Engineer: The target is an RES domain-containing protein from Kutzneria.

Target sequence: MRVRCVRAARVVDGVALEDSPWIRIGAEYVVISLMMDSNRRAMLQVVDEARPDPGWFDAEMFETTSTRIPPNWSARVRGTGVIEFAPARWLDDGFWERFYDDERVAVAVFREDLEVILSDSAFVDPHQGTGIEAPSG

Starting minibinder: SHKEIFEKILNGEISEKEAEKVIKIGMNNIDFAYQAGEYIKNPEFLAALKKRFSPELYDQFVSFAEFFSSN

Predicted complex (target, then binder):
């Protein structure tokens, strides 16, 4: 799943984020995780392919440029009614603590699952897609 | 608890480096997200974030928490 940033984030204090150094209007990002509340808009966890340091941003900041759902996503419903989509191993308790502690196994899991997502995101998403496009000759 | 982390930020009892790590971990935790949403309604908390953290960390955290704070 890929998105393009089309507007700045809204902030509570009224300050616009138009020239953020980590998210830029016009830039395209890969979506690696998604959260949504039953009564709220979605949050997207995105990476820049050149710098895969993940960040969370409001889905309203983006338009979708590729609609493919990453093949390694799992879904989880929390007791609060929040729906989470991410690689299943990232949803395990304590995963992000271990990742940010630079534990070798957690870092390897993150990189392995990220590579699956990045590889899938390179596919063109035709319409409702028959799924196969003729190669150009 | 996540409340203790937010109180340390408010009181200036946490370094920016440690706060950044805790916030990045917490952004992947929905209970943290809802508590963050309540804390950013407090102007003193926003002022503490702005004073102590880089614009990048401030913007990322506030944008995330705002999603969980609006009614």
């Amino acid at each position: 799943m890929r998105v393009r940033c089309v507007r700045a984030a809204r902030v509570v204090d009224g300050v616009a984020l138009e020239d953020s150094p980590w998210i830029r209007i016009g830039a395209e990002y890969v979506v690696i995780s998604l959260m949504m509340d039953s009564n709220r808009r979605a949050m997207l966890q995105v990476v820049d392919e050149a710098r895969p340091d993940p960040g969370w941003f409001d889905a309203e900041m983006f338009e979708t440029t590729s609609t493919r759902i990453p093949p390694n996503w799992s879904a989880r419903v929390r007791g609060t009614g929040v729906i989470e989509f991410a690689p299943a191993r990232w949803l395990d308790d304590g995963f992000w603590e271990r990742f940010y502690d630079d534990e070798r196994v957690a870092v390897a899991v993150f990189r392995e699952d990220l590579e699956v997502i990045l590889s899938d995101s390179a596919f063109v998403d035709p319409h409702q897609g028959t799924g196969i496009e003729a190669p150009s000759g | 608890s996540h409340k203790e982390i937010f109180e340390k930020i408010l009181n200036g009892e946490i370094s920016e480096k440690e706060a950044e790590k805790v916030i990045k971990i917490g952004m992947n935790n929905i209970d943290f997200a809802y508590q963050a949403g309540e804390y950013i309604k407090n102007p003193e908390f926003l002022a503490a974030l702005k004073k102590r953290f880089s614009p990048e960390l401030y913007d990322q955290f506030v944008s995330f928490a705002e999603f969980f704070s609006s009614n």

Analyst: All structures and binding outcomes here are computed predictions, not measurements.

Engineer: What happens with binder Ile30 to Val and Asp59 to Phe?

Analyst: Ile30, in helix 3, touches target Val82, and Asp59, in helix 5, touches target Leu17. The pair is predicted to improve binding and becomes the working design. Val30 adds target Glu84, while Phe59 spreads over target Ala9, Val11, Leu17, Trp22 and Phe57. That nonpolar patch probably suits a ring better than a carboxylate, though either substitution may contribute.

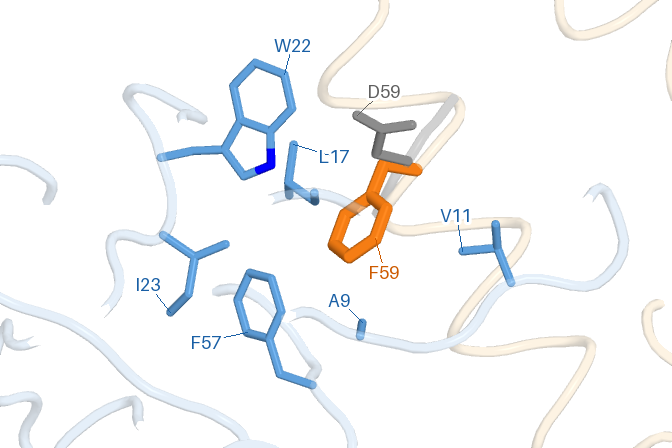
Binder Asp59 to Phe, old side chain gray and new orange, with target residues including Leu17, Trp22 and Phe57 in blue. These views use one predicted model apiece and draw its polar contacts as dashes; only those that persist from model to model count as bonds in the text.

Engineer: And Glu20 to Lys with Phe59 to Asn?

Analyst: Glu20, in helix 2, has no lasting target contact; Phe59 covers that patch. Computed binding goes down, so neither is kept. Asn59 reaches only target Leu17, suggesting that a small polar amide cannot replace the ring's packing.

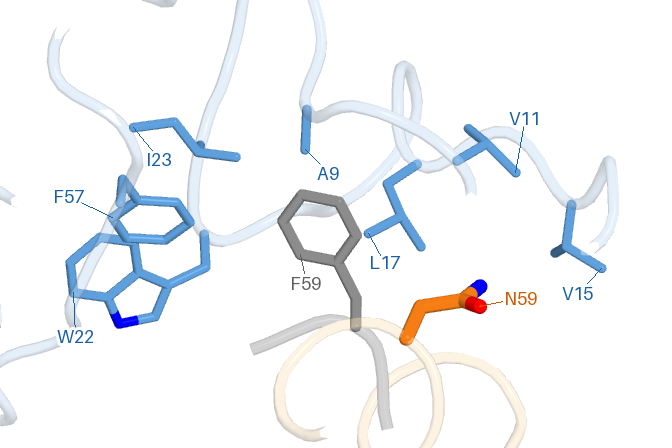
Binder Phe59 to Asn beside target Leu17, Trp22 and Phe57.

Engineer: What about Val30 to Ala and Gln35 to Glu, both in helix 3?

Analyst: Val30 meets target Val82 and Glu84, while Gln35 has no regular partner. This comes out ahead in the prediction and is carried forward. Ala30 retains only Val82, but binder Gln60 gains target Gly55, and binder Phe68 gains target Met43 and Val82. Helix 5 may settle differently, though neither substitution can be credited alone.

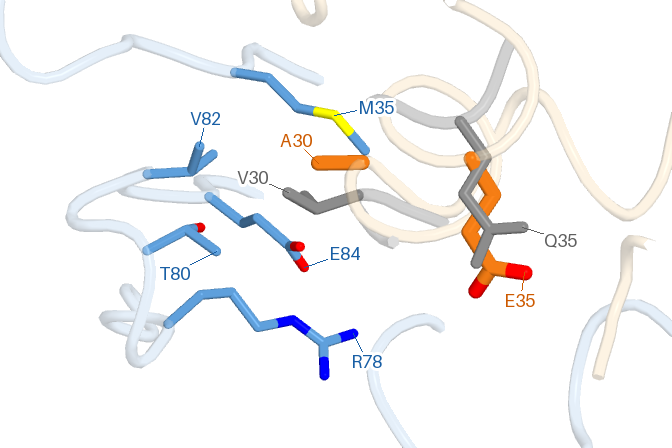
Binder Val30 to Ala and Gln35 to Glu, with target Thr80, Val82 and Glu84.

Engineer: How does Phe68 to Arg fare?

Analyst: Phe68, late in helix 5, rests against target Met35, Met43 and Val82. The substitution is expected to reduce affinity and is dropped. Arg68 keeps Val82 and hydrogen-bonds to target Thr80, which apparently cannot repay the loss of aromatic packing against both methionines.

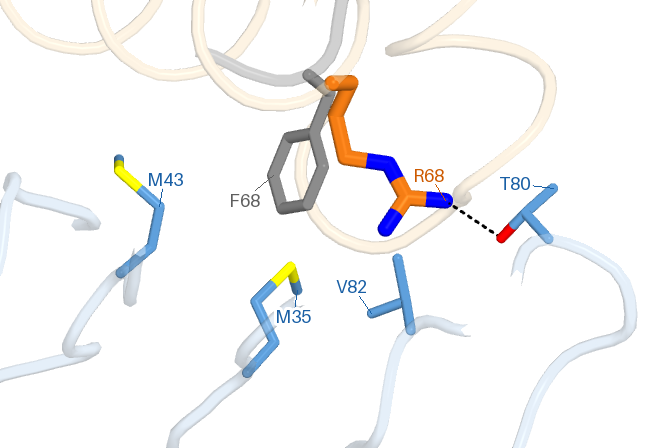
Binder Phe68 to Arg near target Met35, Met43, Thr80 and Val82.

Engineer: Suppose we take Lys24 to Glu and Phe67 to Trp?

Analyst: Lys24, in helix 2, lies against target Tyr100. Phe67, in helix 5, contacts target Arg41, Ala42, Met43 and Asp58. The modelled interface deteriorates sharply, so both stay as they were. Glu24 still touches Tyr100, and Trp67 even adds target Asp37 and a hydrogen bond to Asp58. Repulsion between Glu24 and nearby target Asp53 is one possible cause; the larger indole disturbing its neighbours is another.

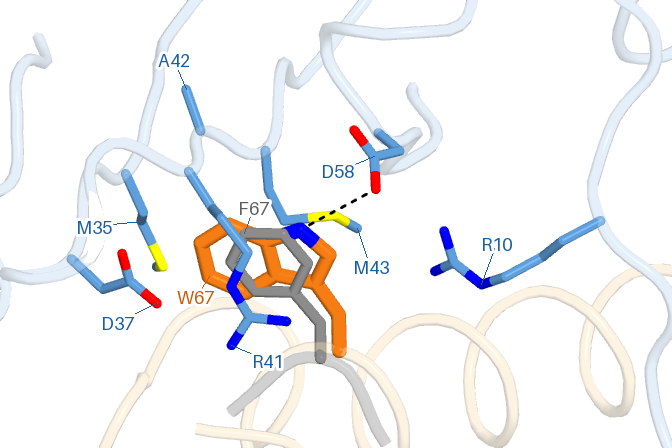
Binder Phe67 to Trp among target Asp37, Arg41, Met43 and Asp58.

Engineer: What do Tyr58 to Arg and Phe64 to Trp do in helix 5?

Analyst: Tyr58 grazes target Asp13, and Phe64 sits on target Met35 and Trp56. The design comes out behind in the prediction and is set aside. Arg58 finds no stable partner, while Trp64 trades Met35 for target Met43. The bigger ring may fit less well, but its effect is not isolated.

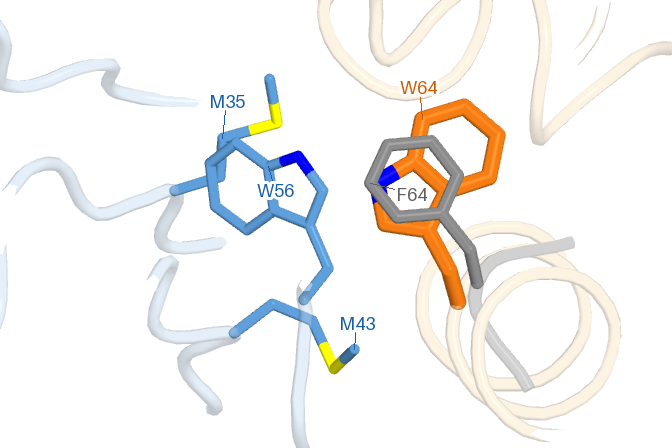
Binder Phe64 to Trp against target Met35, Met43 and Trp56.

Engineer: And Ile25 to Tyr with Tyr34 to Leu?

Analyst: Ile25, in helix 2, contacts target Trp96, Glu97 and Tyr100; Tyr34, in helix 3, contacts target Thr80. Together the substitutions are predicted to impair binding and are not retained. Tyr25 brings bulk without new partners, and Leu34 only brushes Thr80, either of which could matter.

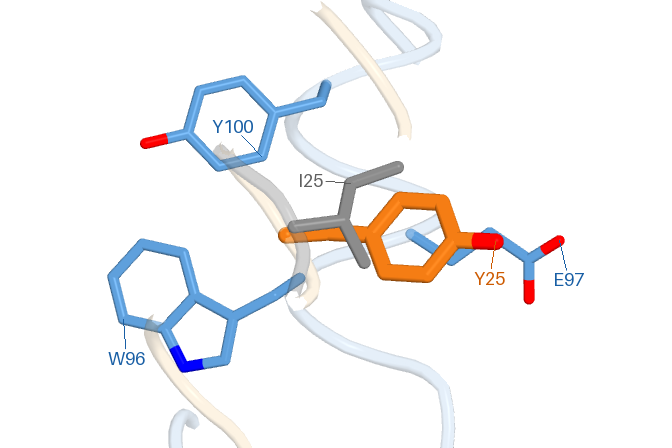
Binder Ile25 to Tyr beside target Trp96, Glu97 and Tyr100.

Engineer: What comes of Glu16 to Gly, Ala30 to Val and Phe53 to Leu?

Analyst: Ala30 touches target Val82, whereas Glu16 in helix 2 and Phe53 in a loop make no sustained target contact. Computed binding goes up, making this the working design. Val30 adds target Met35, but an earlier design gains while losing this valine, so its share is uncertain. Gly16 and Leu53 remain out of contact but could act indirectly.

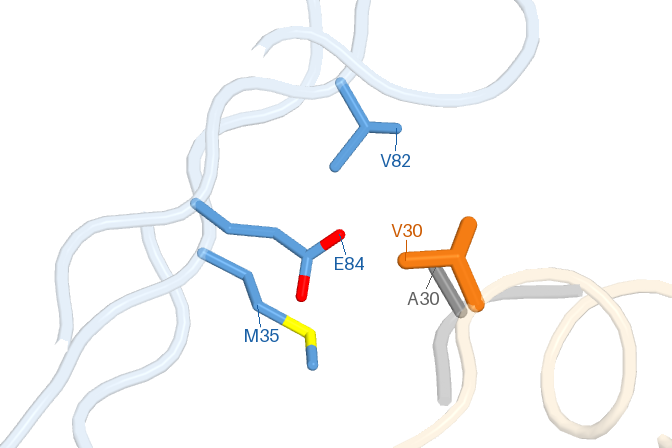
Binder Ala30 to Val near target Met35, Val82 and Glu84.

Engineer: How about Phe45 to Glu and Asn71 to Ser?

Analyst: Phe45, in helix 4, is off the interface, and the terminal Asn71 skims target Asp37 and Asn39. The modelled interface deteriorates, and the pair is dropped. Neither new residue engages the target. Binder Phe68 loses target Met35, but the contacts do not show why.

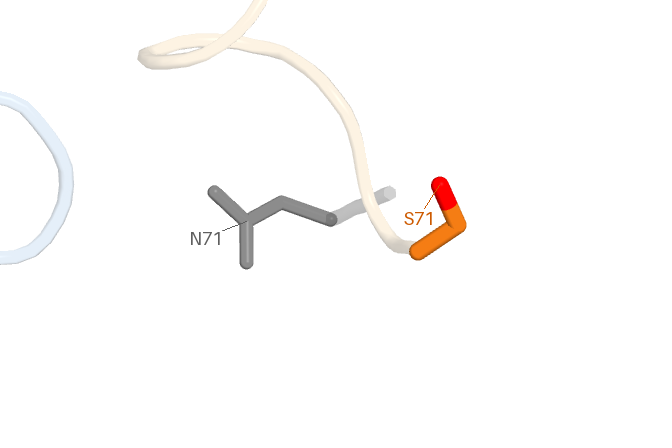
Binder Asn71 to Ser, the old binder overlaid on the new pose, with no target residue close enough to draw.

Engineer: What if Ala33 to Gly accompanies Phe45 to Glu?

Analyst: Ala33, in helix 3, also lacks a target partner. Predicted binding is essentially unchanged, so the working design stands. Both new residues stay out of contact. Binder Tyr34 gains a hydrogen bond to target Thr80 while binder Phe68 loses target Val82, perhaps an even trade.

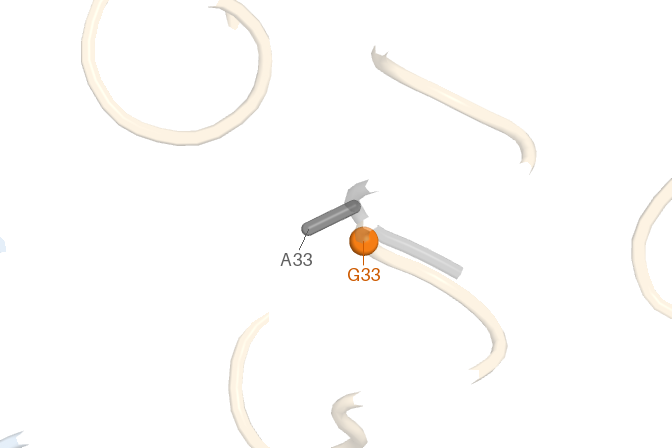
Binder Ala33 to Gly, with no target residue within drawing range.

Engineer: And Asn28 to Val with Val30 to Gly?

Analyst: Asn28, in helix 2, leans on target Trp96, and Val30 on target Met35 and Val82. This is expected to reduce affinity greatly and is discarded. Val28 touches target Trp56 and Trp96, but Gly30 hardly reaches the surface. Glycine probably costs packing, and valine's side chain cannot form the hydrogen bonds to target Gln45 and Trp56 that Asn28 makes in the starting design.

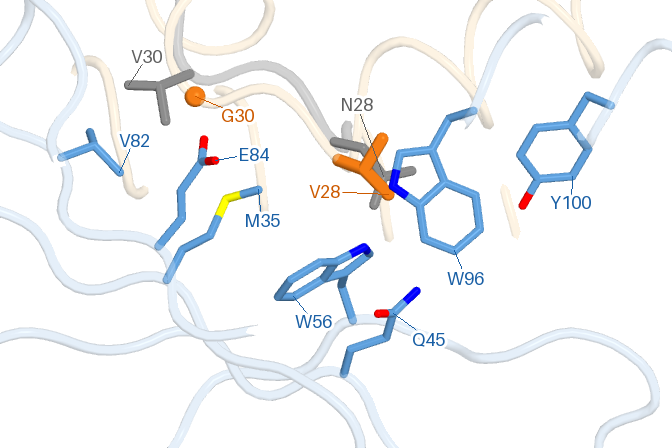
Binder Asn28 to Val and Val30 to Gly, with target Met35, Gln45, Trp56 and Trp96.

Engineer: What about Phe64 to Val and Ser69 to Gln?

Analyst: Phe64 now spans target Met35, Met43 and Trp56; Ser69, further along helix 5, has no steady partner. The prediction comes out about level, and neither is adopted. Gln69 stays unengaged, while Val64 keeps Met35 and Trp56, so a smaller hydrophobic group may suffice.

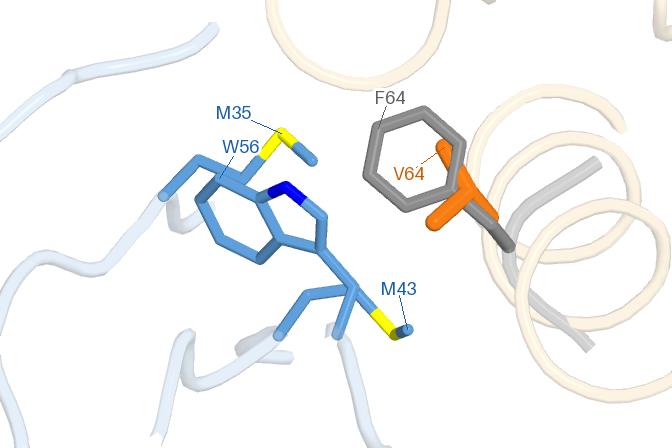
Binder Phe64 to Val beside target Met35, Met43 and Trp56.

Engineer: How do Lys24 to Arg, Phe64 to Ala and Phe68 to Leu fare?

Analyst: Lys24 touches target Tyr100 and forms a salt bridge with target Asp53. Phe64 covers the patch just described, and Phe68 meets target Met35 and Val82. Computed binding goes down, so all are dropped. Arg24 lacks the bridge, Ala64 scarcely reaches target Met43, and Leu68 loses steady contact. Each loss could contribute.

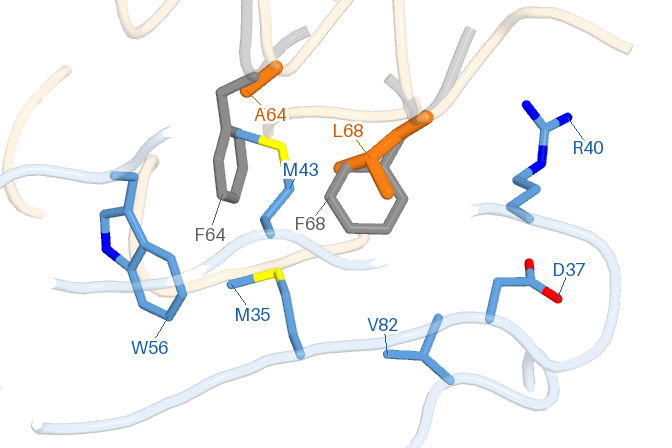
Binder Phe68 to Leu and Phe64 to Ala near target Met35, Met43, Trp56 and Val82.

Engineer: And Phe59 to Val with Gln60 to Asp?

Analyst: Phe59 contacts target Ala9, Leu17 and Phe57. Gln60 lies along target Gly55 and Phe57, hydrogen-bonding to the backbone of target Trp56. The pair is predicted to impair binding and is not kept. Val59 shifts to target Val12 and Val15, and Asp60 loses the hydrogen bond. Both seem too short to preserve the original interactions.

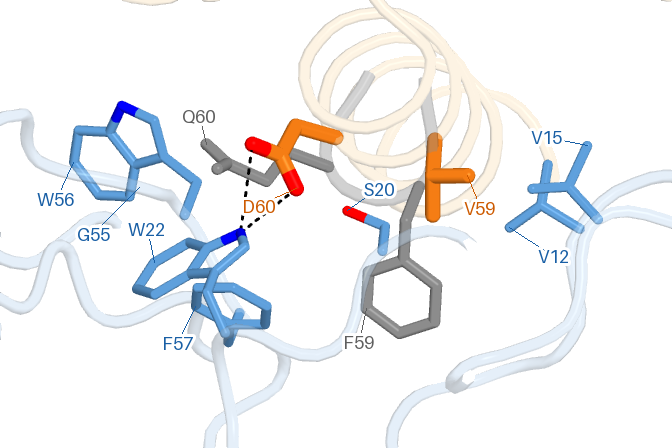
Binder Phe59 to Val and Gln60 to Asp, with target Val12, Val15, Trp56 and Phe57.

Engineer: What do Lys24 to Ser and Ile25 to Leu do?

Analyst: Lys24 pairs with target Asp53 and touches target Tyr100, while Ile25 meets target Glu97 and Tyr100. Computed binding goes down steeply, and both are rejected. Leu25 keeps those partners and adds target Trp96, but Ser24 retains only Tyr100. The missing salt bridge is a likely cause, since the Glu24 and Arg24 designs also lack it, though none isolates this position.

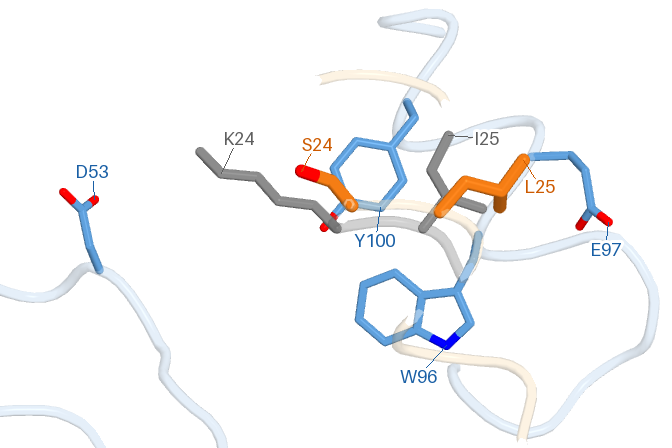
Binder Ile25 to Leu and Lys24 to Ser, with target Asp53, Trp96, Glu97 and Tyr100.

Engineer: What follows from Tyr34 to Arg, Phe59 to Met and Phe64 to Tyr?

Analyst: Tyr34 here touches target Val82, and both phenylalanines occupy their nonpolar patches. This comes out behind in the prediction, leaving the working design unchanged. Arg34 hydrogen-bonds to target Thr80, Met59 and Tyr64 retain their patches, and binder Val30 loses target Met35. These contacts offer no clear explanation.

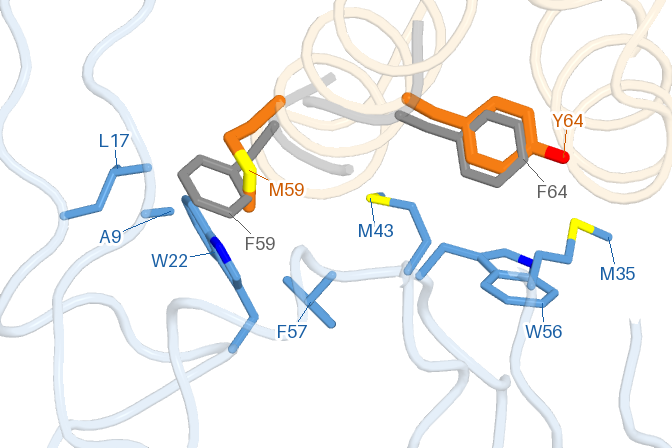
Binder Phe59 to Met and Phe64 to Tyr, with target Leu17, Met35, Met43, Trp56 and Phe57.

Engineer: And Gly16 to Glu, Leu53 to Phe and Phe59 to Asp, all restoring starting residues?

Analyst: Of the three, only Phe59 engages the target, at Ala9, Leu17 and Phe57. The modelled interface deteriorates, so none is kept. Glu16 and Phe53 stay out of contact, and Asp59 touches just target Val11 and Leu17. A charged group probably suits this nonpolar patch poorly, although the other two may contribute.

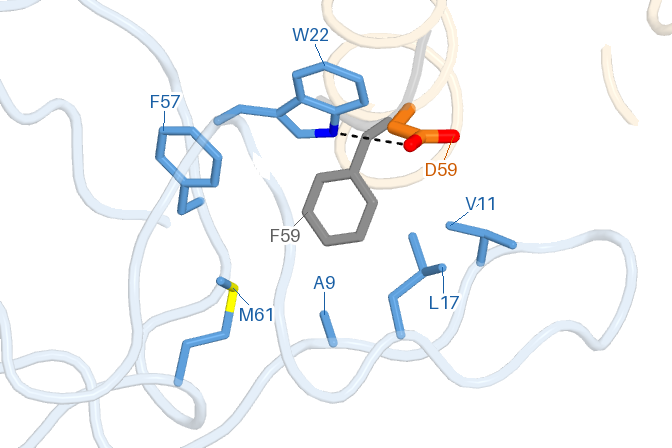
Binder Phe59 to Asp near target Ala9, Val11, Leu17 and Phe57.

Engineer: How does Lys50 to Arg fare?

Analyst: Lys50, in helix 4, forms a salt bridge with target Asp13. Expected affinity stays about the same, and lysine remains. Arg50 makes the same bridge, so either positive side chain seems to serve.

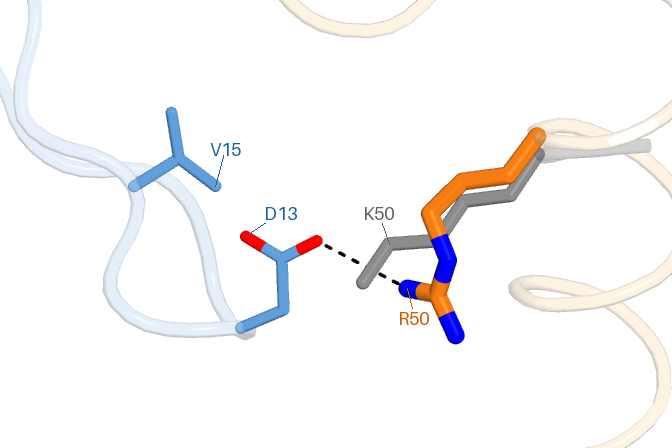
Binder Lys50 to Arg beside target Asp13 and Val15.

Engineer: What about Ala33 to Gly by itself?

Analyst: Ala33 has no regular target partner. The substitution is expected to enhance affinity and joins the working design. Gly33 is also out of contact, but binder Phe67 gains target Met36, so the effect is probably indirect. The level outcome when it is paired with Phe45 to Glu suggests that Glu45 cancels the benefit.

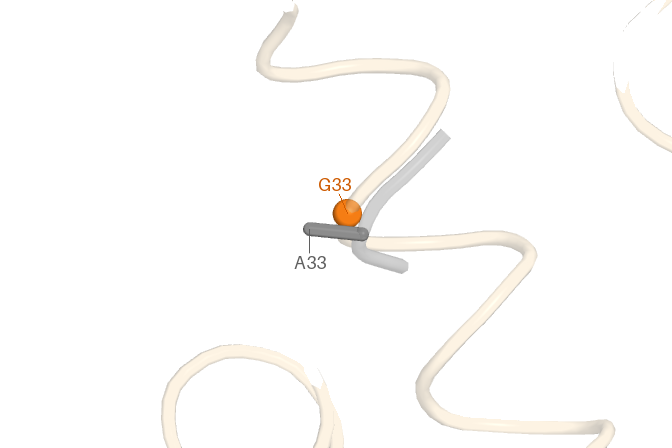
Binder Ala33 to Gly, with no target residue near enough to show.

Engineer: Which design is best overall?

Analyst: This last one, which comes out far ahead of the start in the prediction and has a confidently modelled interface. It carries Glu16 to Gly, Ile30 to Val, Ala33 to Gly, Gln35 to Glu, Phe53 to Leu and Asp59 to Phe.

Final sequence: SHKEIFEKILNGEISGKEAEKVIKIGMNNVDFGYEAGEYIKNPEFLAALKKRLSPELYFQFVSFAEFFSSN

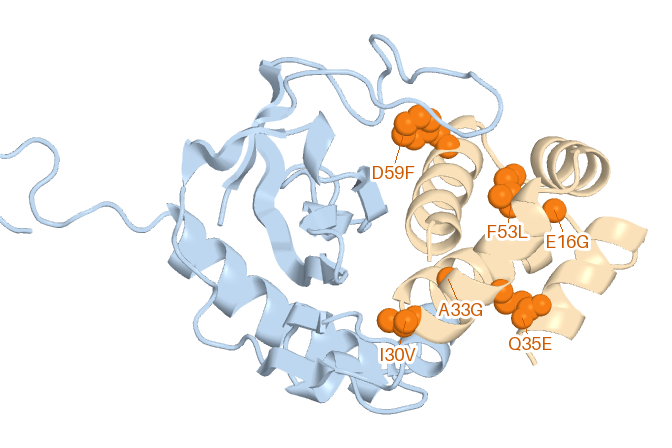
The whole final complex, target pale blue and binder pale orange, with side chains that differ from the start as orange spheres.

Engineer: So what does this target want from a binder?

Analyst: The predictions favor a hydrophobic face on helix 5: Phe59 on target Ala9, Leu17, Phe57 and Met61; Phe64 on target Met35, Met43 and Trp56; Phe67 around target Arg41 and Met43; and Phe68 on target Met35. Valine appears tolerable at binder position 64, and a small hydrophobic side chain suits position 30, against target Val82. They also favor keeping Ile25 against target Trp96 and Tyr100, along with several polar links: Lys24 to target Asp53, Asn28 to target Gln45 and Trp56, and Gln60 to the target backbone at Trp56.

They argue most directly against arginine at binder position 68. Designs with short or polar residues at 59, replacements for Lys24, tryptophan at 64 or 67, or Val28 with Gly30 also fall behind, though those warnings all rest on combined substitutions.